The target is a DUF1893 domain-containing protein from a Candidatus Bathyarchaeota archaeon, and the sequence here may be just one domain of it. Its binding site combines a strand and the long loop that follows it with nearby helices and shorter loops, offering exposed backbone, hydrophobic side chains and several positive charges.

The target: MSQLIKELERKGLSLLIYREGEAIYSSSEGGVIPLLRAVDLIGLEGLRGSVVADKVIGKAAALLIIYFQASEAHAILISSQAREVFLKRGLKHSYRRETLQILNRDGSDICPFEKLVMDINEPEEAYRRIRAQNSGSRQF

The starting design, a 90-residue minibinder: QEEKIIKKLEKLIKKYYKVLKKHFHHHHYYFYYYYNGDEDYYKFLKALNILNNIYYNLKYGDGGDDYGDYDYERYEKIIKKAEKILKKFQ

The binder's third helix lies along the site, while the next loop and fourth helix meet the target's Arg105 and Asp106. Each mutant is made from, and compared with, the best design so far, called the working design. All structures and binding effects here are computed, and none has been tested by experiment.

## Tyr17Leu + Tyr70Trp

Does Tyr17Leu + Tyr70Trp send binding up, down or nowhere? Far down, the prediction says. The binder's Tyr17, in the first helix, lay against the target's Arg97 and hydrogen-bonded to the Glu98 backbone, while loop residue Tyr70 rested on the target's Arg105. Leucine cannot make that bond, and tryptophan needs more room, but the mutant has no reliable pose to show which matters.

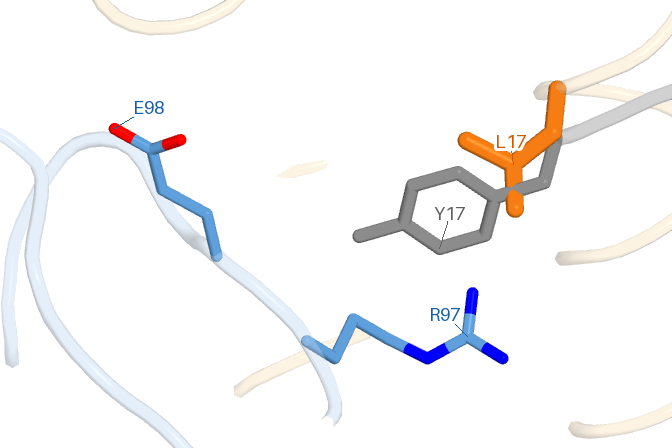
Tyr17Leu near the target's Arg97 and Glu98, with the old side chain gray, the new one orange and target residues blue. These views use one predicted model apiece and draw its polar contacts as dashes; the discussion ignores those that don't recur across predictions.

## Asn49Ser

How does Asn49Ser compare with the working design? It probably underperforms by a wide margin, and no convincing complex emerges. The binder's Asn49, on the third helix, hydrogen-bonded to the target's Thr99 and the backbone of Leu100 and Gln101. An amide can donate and accept hydrogen bonds at once, and serine's shorter hydroxyl side chain likely cannot span the same partners.

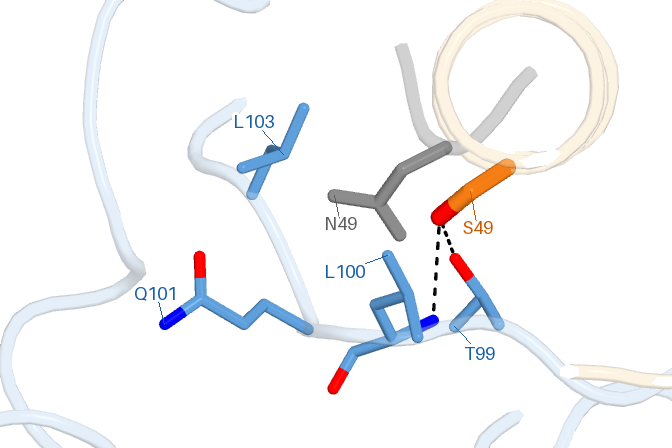
Asn49Ser with the target's Thr99, Leu100, Gln101 and Leu103.

## Tyr30Phe + Asn52Ile

Does Tyr30Phe + Asn52Ile give the target a stronger partner? Yes, a much stronger one by prediction, and it becomes the working design. On the third helix, Asn52 hydrogen-bonded to the target's Thr99, whereas Ile52 nestles against Leu77, Arg97 and Thr99. That patch may prefer a hydrocarbon, though Phe30, in the second helix, arrives too and newly grazes the target's Glu98.

Elsewhere, the binder's Tyr56 gains a hydrogen bond to Arg97 and its Asn57 one to the Arg105 backbone, while its Asp62 loses a salt bridge with Arg105.

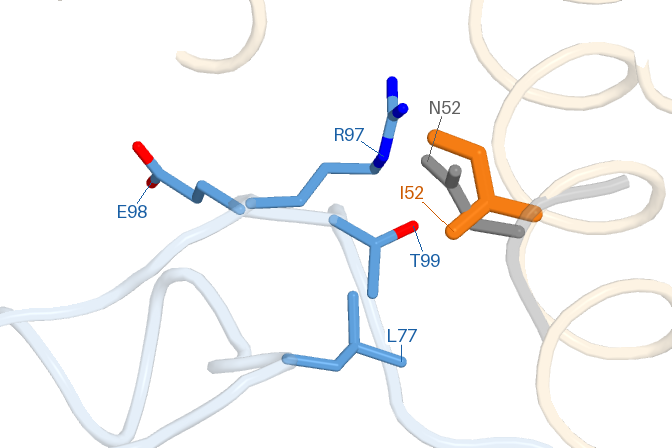
Asn52Ile with the target's Leu77, Arg97, Glu98 and Thr99.

## Asn57Val + Asp65Tyr + Asp69Pro

What does Asn57Val + Asp65Tyr + Asp69Pro do to binding? It leaves predicted binding about unchanged, so the edits are set aside. Val57, on the third helix, gives up the bond to the target's Arg105 backbone. In the loop, Tyr65 loses aspartate's faint touch on the target's Phe113, and Pro69 just brushes Arg105. The binder's Asp62 regains its salt bridge and its Gly63 bonds to the target's Gly30, perhaps offsetting the losses.

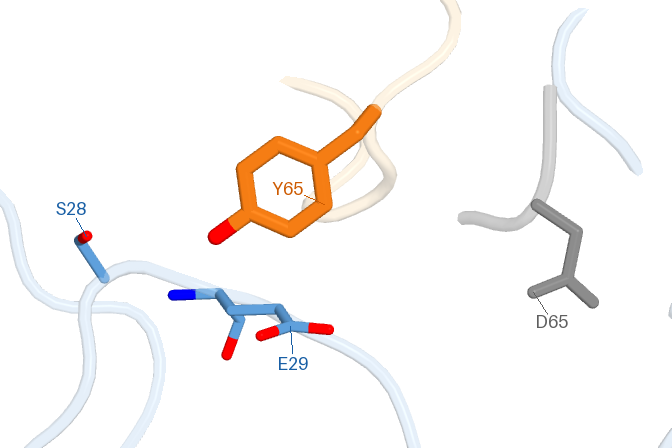
Asp65Tyr near the target's Ser28 and Glu29, with the old binder laid onto the new pose.

## His27Lys + Asp62Tyr + Asp69Pro

What happens to binding with His27Lys + Asp62Tyr + Asp69Pro? Predicted binding increases, and all three loop edits are carried forward. Asp62 reached the target's Arg105 through a backbone hydrogen bond; Tyr62 bonds to that residue's backbone and lies against both Asn104 and Arg105. The binder's Gly63 also gains a backbone bond with the target's Gly31.

The ring's added surface is a plausible cause, but it is not tested alone. Position 27 has no steady contact either way, and Pro69, which skims Arg105, could stiffen the loop.

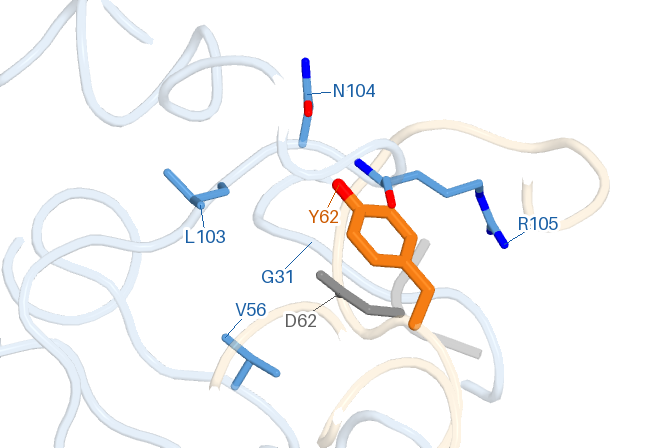
Asp62Tyr with the target's Gly31, Val56, Asn104 and Arg105.

## Tyr17His + Tyr62Asn + Tyr70Glu

Does Tyr17His + Tyr62Asn + Tyr70Glu make the binder stickier? No, it is predicted to be less sticky. His17 keeps tyrosine's hydrogen bond and packing with the target's Arg97. Asn62, however, leaves Asn104 and Arg105 and only grazes the target's Ser14, Ser28 and Lys55, while Glu70 loses hold of Arg105 despite its opposite charge. The pose shifts and the binder's Gly63 and Gly68 lose backbone bonds, suggesting that the rings helped seat the loop.

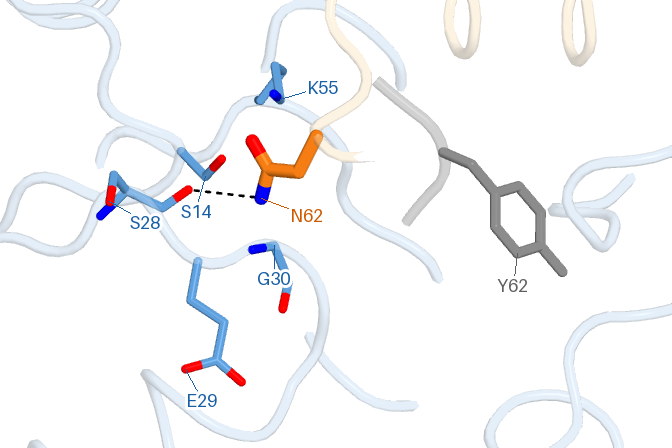
Tyr62Asn near the target's Ser14, Ser28 and Lys55, with the old binder laid onto the new pose.

## Asn49Asp + Ile52Arg

Up, down or flat for Asn49Asp + Ile52Arg? Sharply down in the prediction, with no dependable pose. Aspartate has asparagine's shape but cannot donate hydrogen bonds to the target's backbone around Leu100 and Gln101. Arg52 puts a positive charge where isoleucine lay against the target's Arg97 and Thr99. Either could be enough.

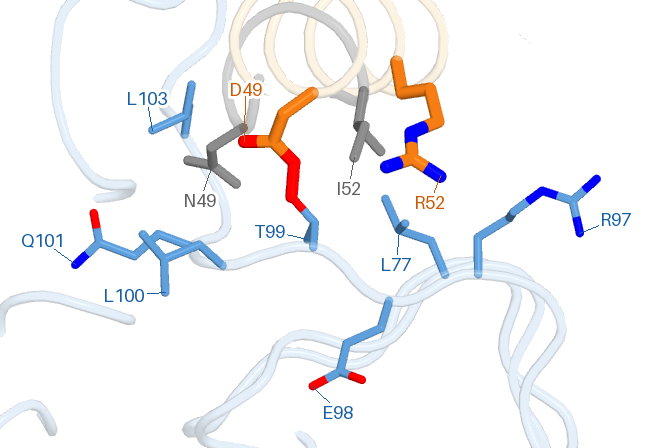
Asn49Asp + Ile52Arg with the target's Leu77, Arg97, Thr99, Leu100 and Gln101.

## Asn53Leu + Asp65Ser + Asp66Gln

How does Asn53Leu + Asp65Ser + Asp66Gln measure up? It probably falls far short of the working design, and its placement is uncertain. The binder's Asn53, on the third helix, hydrogen-bonded to the target's backbone at Gln101 and Leu103, which leucine's side chain cannot do. In the loop, Asp65 had come to bond to the target's Val32 and Ile33 backbone, and Asp66 used its own backbone to hold Arg105. With all three changed, the loss cannot be assigned.

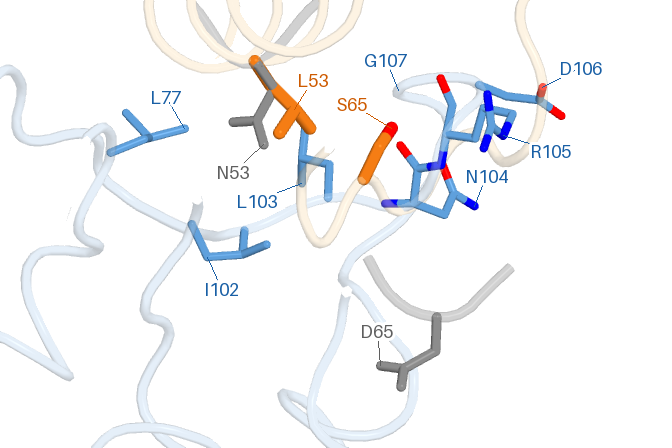
Asn53Leu + Asp65Ser near the target's Ile102, Leu103 and Arg105, with the mutant laid onto the earlier design's pose.

## Tyr56Arg

Is Tyr56Arg a stronger partner for the target? No, it is predicted to be far weaker, with no settled pose. The binder's Tyr56, on the third helix, covered the target's Ile76, Leu77 and Arg97. A charged group is likely a poor fit over two hydrophobic residues and beside another arginine.

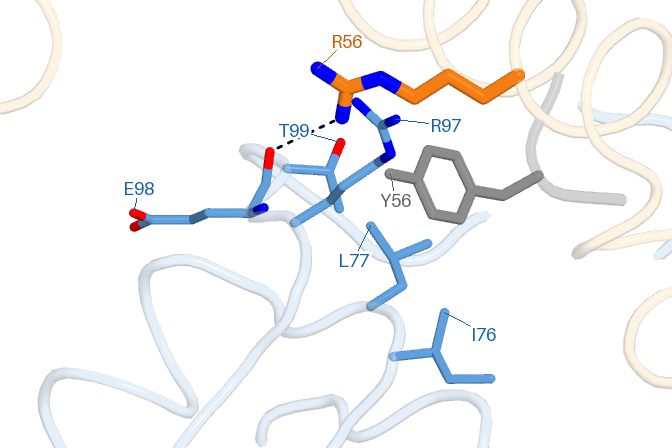
Tyr56Arg with the target's Ile76, Leu77 and Arg97.

## Tyr32Trp + Ile50Tyr + Arg74Thr

What effect does Tyr32Trp + Ile50Tyr + Arg74Thr have? It impairs modeled binding. Position 32, in the second helix, makes no steady contact before or after, and Tyr50, on the third, meets the target's Leu103 as isoleucine did. The clearest change is on the fourth helix, where Arg74 bonded to the target's Asp106 backbone and lay against Asp106 and Ser108. The shorter Thr74 hardly reaches Asp106, which may account for the decline.

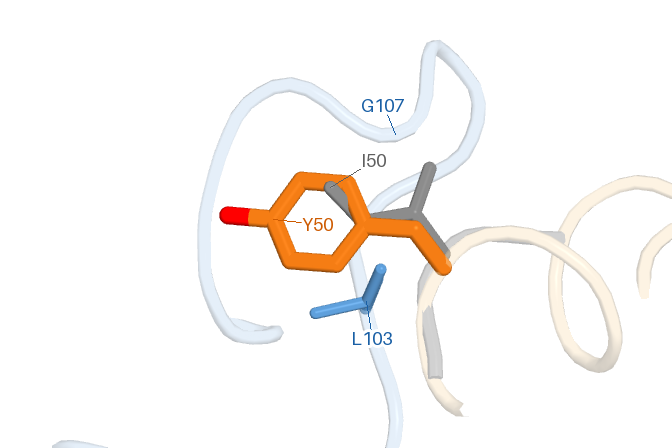
Ile50Tyr with the target's Leu103 and Gly107.

## Tyr17Arg + Tyr56Phe

What happens if Tyr17Arg + Tyr56Phe goes in? Predicted binding stays put, and so does the working design. Arg17 trades tyrosine's contacts with the target's Arg97 for a nearby like charge. Phe56 keeps the target's Ile76 and Leu77, leaves Arg97 and picks up its Lys55 and Val56. The binder's Tyr62 moves from Asn104 and Arg105 to the target's Gly30, Gly31 and Lys55, so the losses at Arg97 seem either minor or compensated.

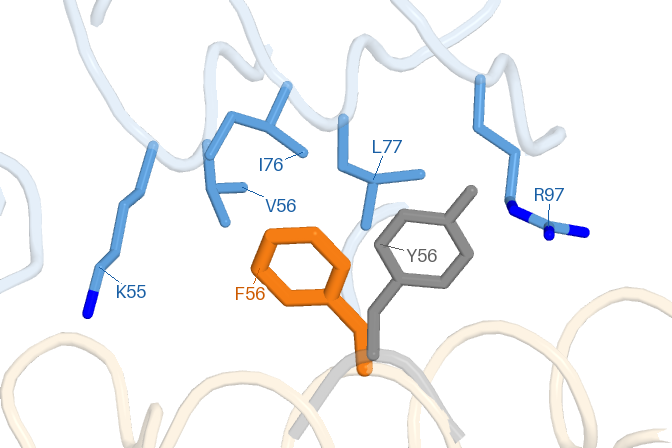
Tyr56Phe with the target's Lys55, Val56, Ile76, Leu77 and Arg97.

## Tyr17Lys + Asn53Tyr

Is the binder stickier with Tyr17Lys + Asn53Tyr? No, much less sticky by prediction, and it finds no trustworthy pose. Lys17 brings a positive charge toward the target's Arg97, although arginine there was tolerated alongside Phe56. That points suspicion at Tyr53, whose bulky ring, like leucine, is unlikely to reproduce asparagine's bonds to the target's Gln101 and Leu103 backbone.

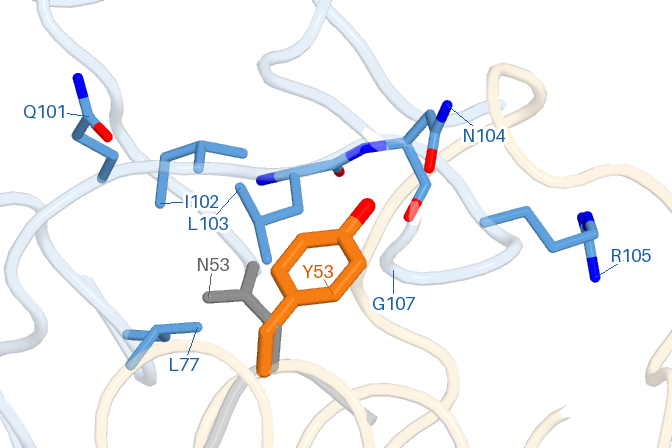
Asn53Tyr near the target's Gln101, Ile102 and Leu103, with the mutant laid onto the earlier design's pose.

## Tyr17Lys + Ile54Leu + Tyr62Asn

Which way does Tyr17Lys + Ile54Leu + Tyr62Asn move binding? Steeply down, according to the prediction. Lys17 loses tyrosine's hold on the target's Arg97 and sits near its charge. On the third helix, Ile54 skimmed the target's Gly107, while Leu54 presses on Asp106, which the binder's Tyr75 stops packing against. Asn62 still touches Arg105 but loses the hydrogen bond and the Asn104 contact. These modest changes do not clearly explain so large a drop.

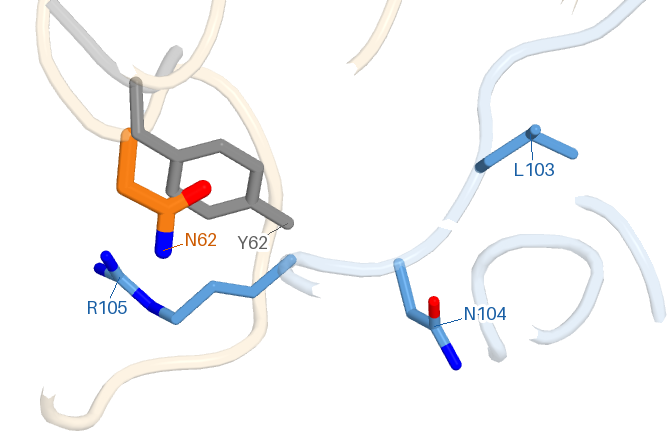
Tyr62Asn with the target's Leu103, Asn104 and Arg105.

## Asn49Asp + Ile52Asn + Tyr62Asp

How does Asn49Asp + Ile52Asn + Tyr62Asp fare against the working design? It probably does far worse, and no clear binding pose appears. Positions 52 and 62 revert to their starting residues, giving up the side chains that packed on the target's Arg97 and Asn104. The starting design did dock with those residues, so Asp49, unable to donate hydrogen bonds to the target's backbone, is again a suspect.

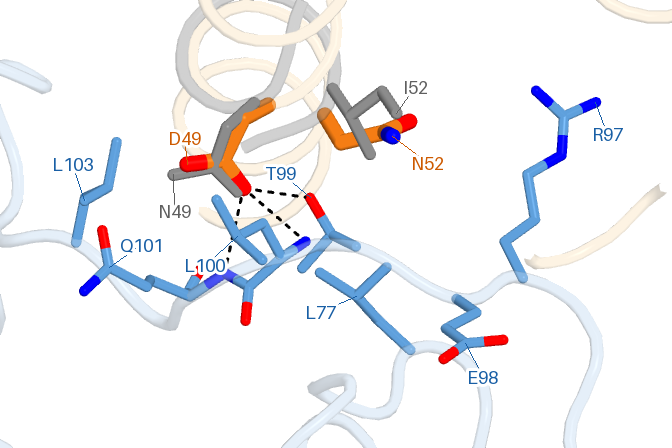
Asn49Asp + Ile52Asn with the target's Arg97, Thr99, Leu100 and Gln101.

## Ile52Val + Ile54Lys + Tyr56Phe

Does Ile52Val + Ile54Lys + Tyr56Phe make a stronger partner? No, the prediction is for a much weaker one. Val52 keeps isoleucine's contacts with the target's Arg97 and Thr99, and Phe56 sits as it did in the earlier mutant. Lys54 reaches further than isoleucine and bonds to the target's Arg105 and Asp106 backbone, but the binder's Tyr62, Asp66 and Arg74 lose their bonds to that stretch. The lysine may be displacing better partners, though it is not tested alone.

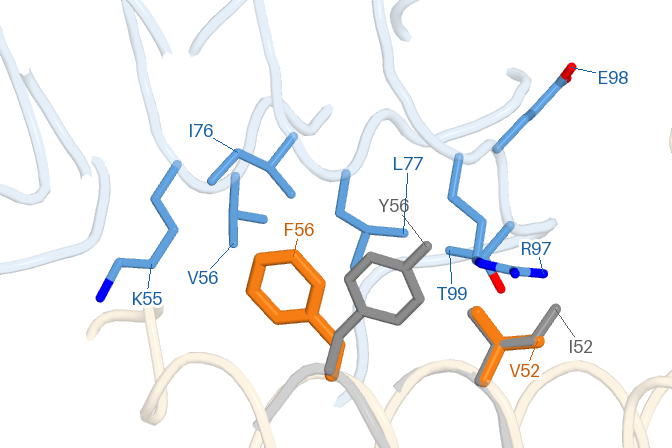
Ile52Val + Tyr56Phe with the target's Lys55, Val56, Ile76, Leu77, Arg97 and Thr99.

## Tyr56Val

What does Tyr56Val do to binding? It enhances predicted binding and joins the working design. Where tyrosine covered the target's Ile76, Leu77 and Arg97, valine touches only Leu77. The binder's Tyr17 also lets go of Arg97, and its Tyr62 leaves Asn104.

In exchange, the binder's Ile52 regains Leu77, Tyr60 regains the target's Lys55, and Tyr62 reaches its Gly30. A small hydrophobic residue may let its neighbors settle more snugly while avoiding the charge that arginine brought.

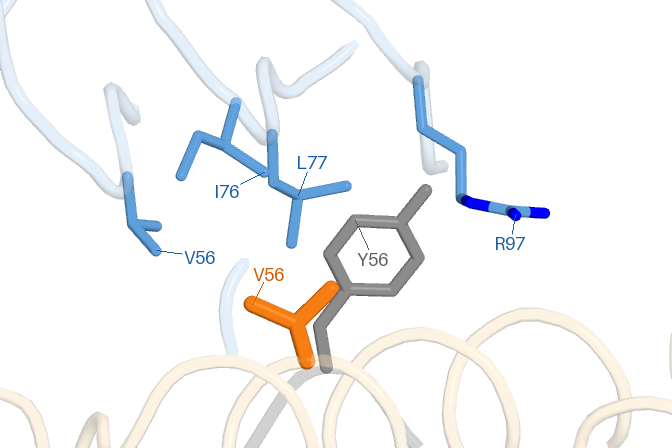
The binder's Tyr56Val with the target's Val56, Ile76, Leu77 and Arg97.

## Tyr33Phe + Gly61Asp

What happens to binding with Tyr33Phe + Gly61Asp? It is predicted to hold steady, and the edits are not kept. Position 33, in the second helix, has no lasting target contact with either ring. In the loop, Gly61 only brushed the target's Lys55, whereas Asp61 bonds to it through the binder's backbone. The binder's Asp65 meanwhile stops packing on the target's Ile33, so the changes may cancel.

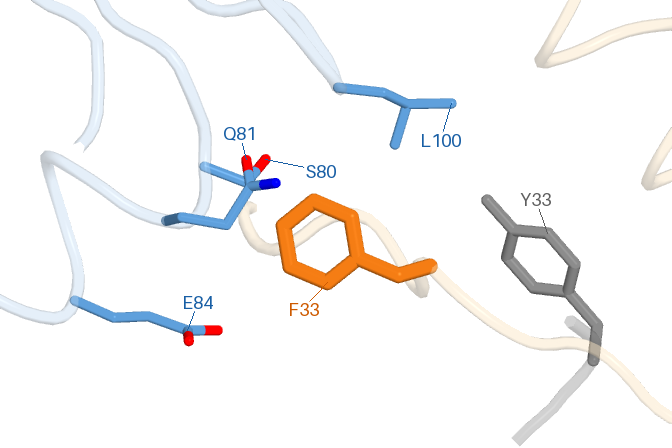
Tyr33Phe near the target's Ser80, Gln81, Glu84 and Leu100, with the old binder laid onto the new pose.

## What this target wants

The best design carries His27Lys + Tyr30Phe + Asn52Ile + Tyr56Val + Asp62Tyr + Asp69Pro. It is predicted to bind far better than the start, with a confidently modeled interface.

Its sequence: QEEKIIKKLEKLIKKYYKVLKKHFHHKHYFFYYYYNGDEDYYKFLKALNILINIYVNLKYGYGGDDYGPYDYERYEKIIKKAEKILKKFQ

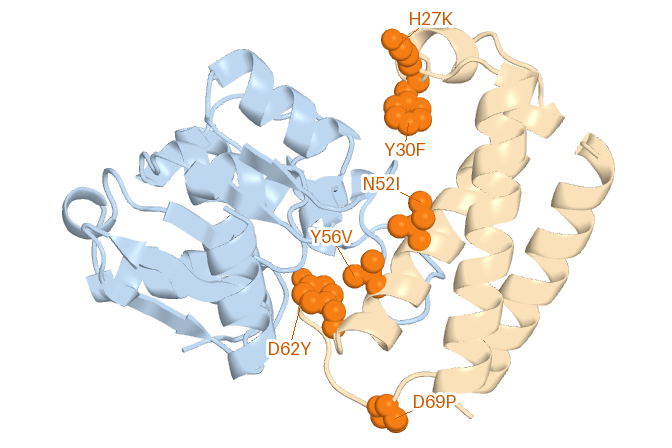
The final complex, with the target pale blue, the binder pale orange and side chains that differ from the start as orange spheres.

The predictions favor asparagines at binder positions 49 and 53, hydrogen-bonding along the target's Thr99 to Leu103 stretch. Every mutant replacing either loses its pose, though only Asn49Ser is tested alone. Beside them, the favored side chains are hydrophobic and modest in size: Ile52 and Val56 on the target's Leu77, and Ile50 on its Leu103.

Further along, the favored design sets Tyr60 and Tyr62 against the target's Lys55 and its neighbors, and Asp65 against the Val32 and Ile33 backbone. The binder's Asn57, Asp66, Gly68, Tyr70, Arg74 and Tyr75 surround the target's Arg105 and Asp106, mixing hydrogen bonds with packing.

The predictions argue against arginine at binder position 56. More tentatively, since these edits came in groups, they disfavor charge at 49, 52 or 54, asparagine at 62 and a short side chain at 74. Extra contacts at one position are no guarantee of a gain, and the models favor side chains that leave their neighbors well seated.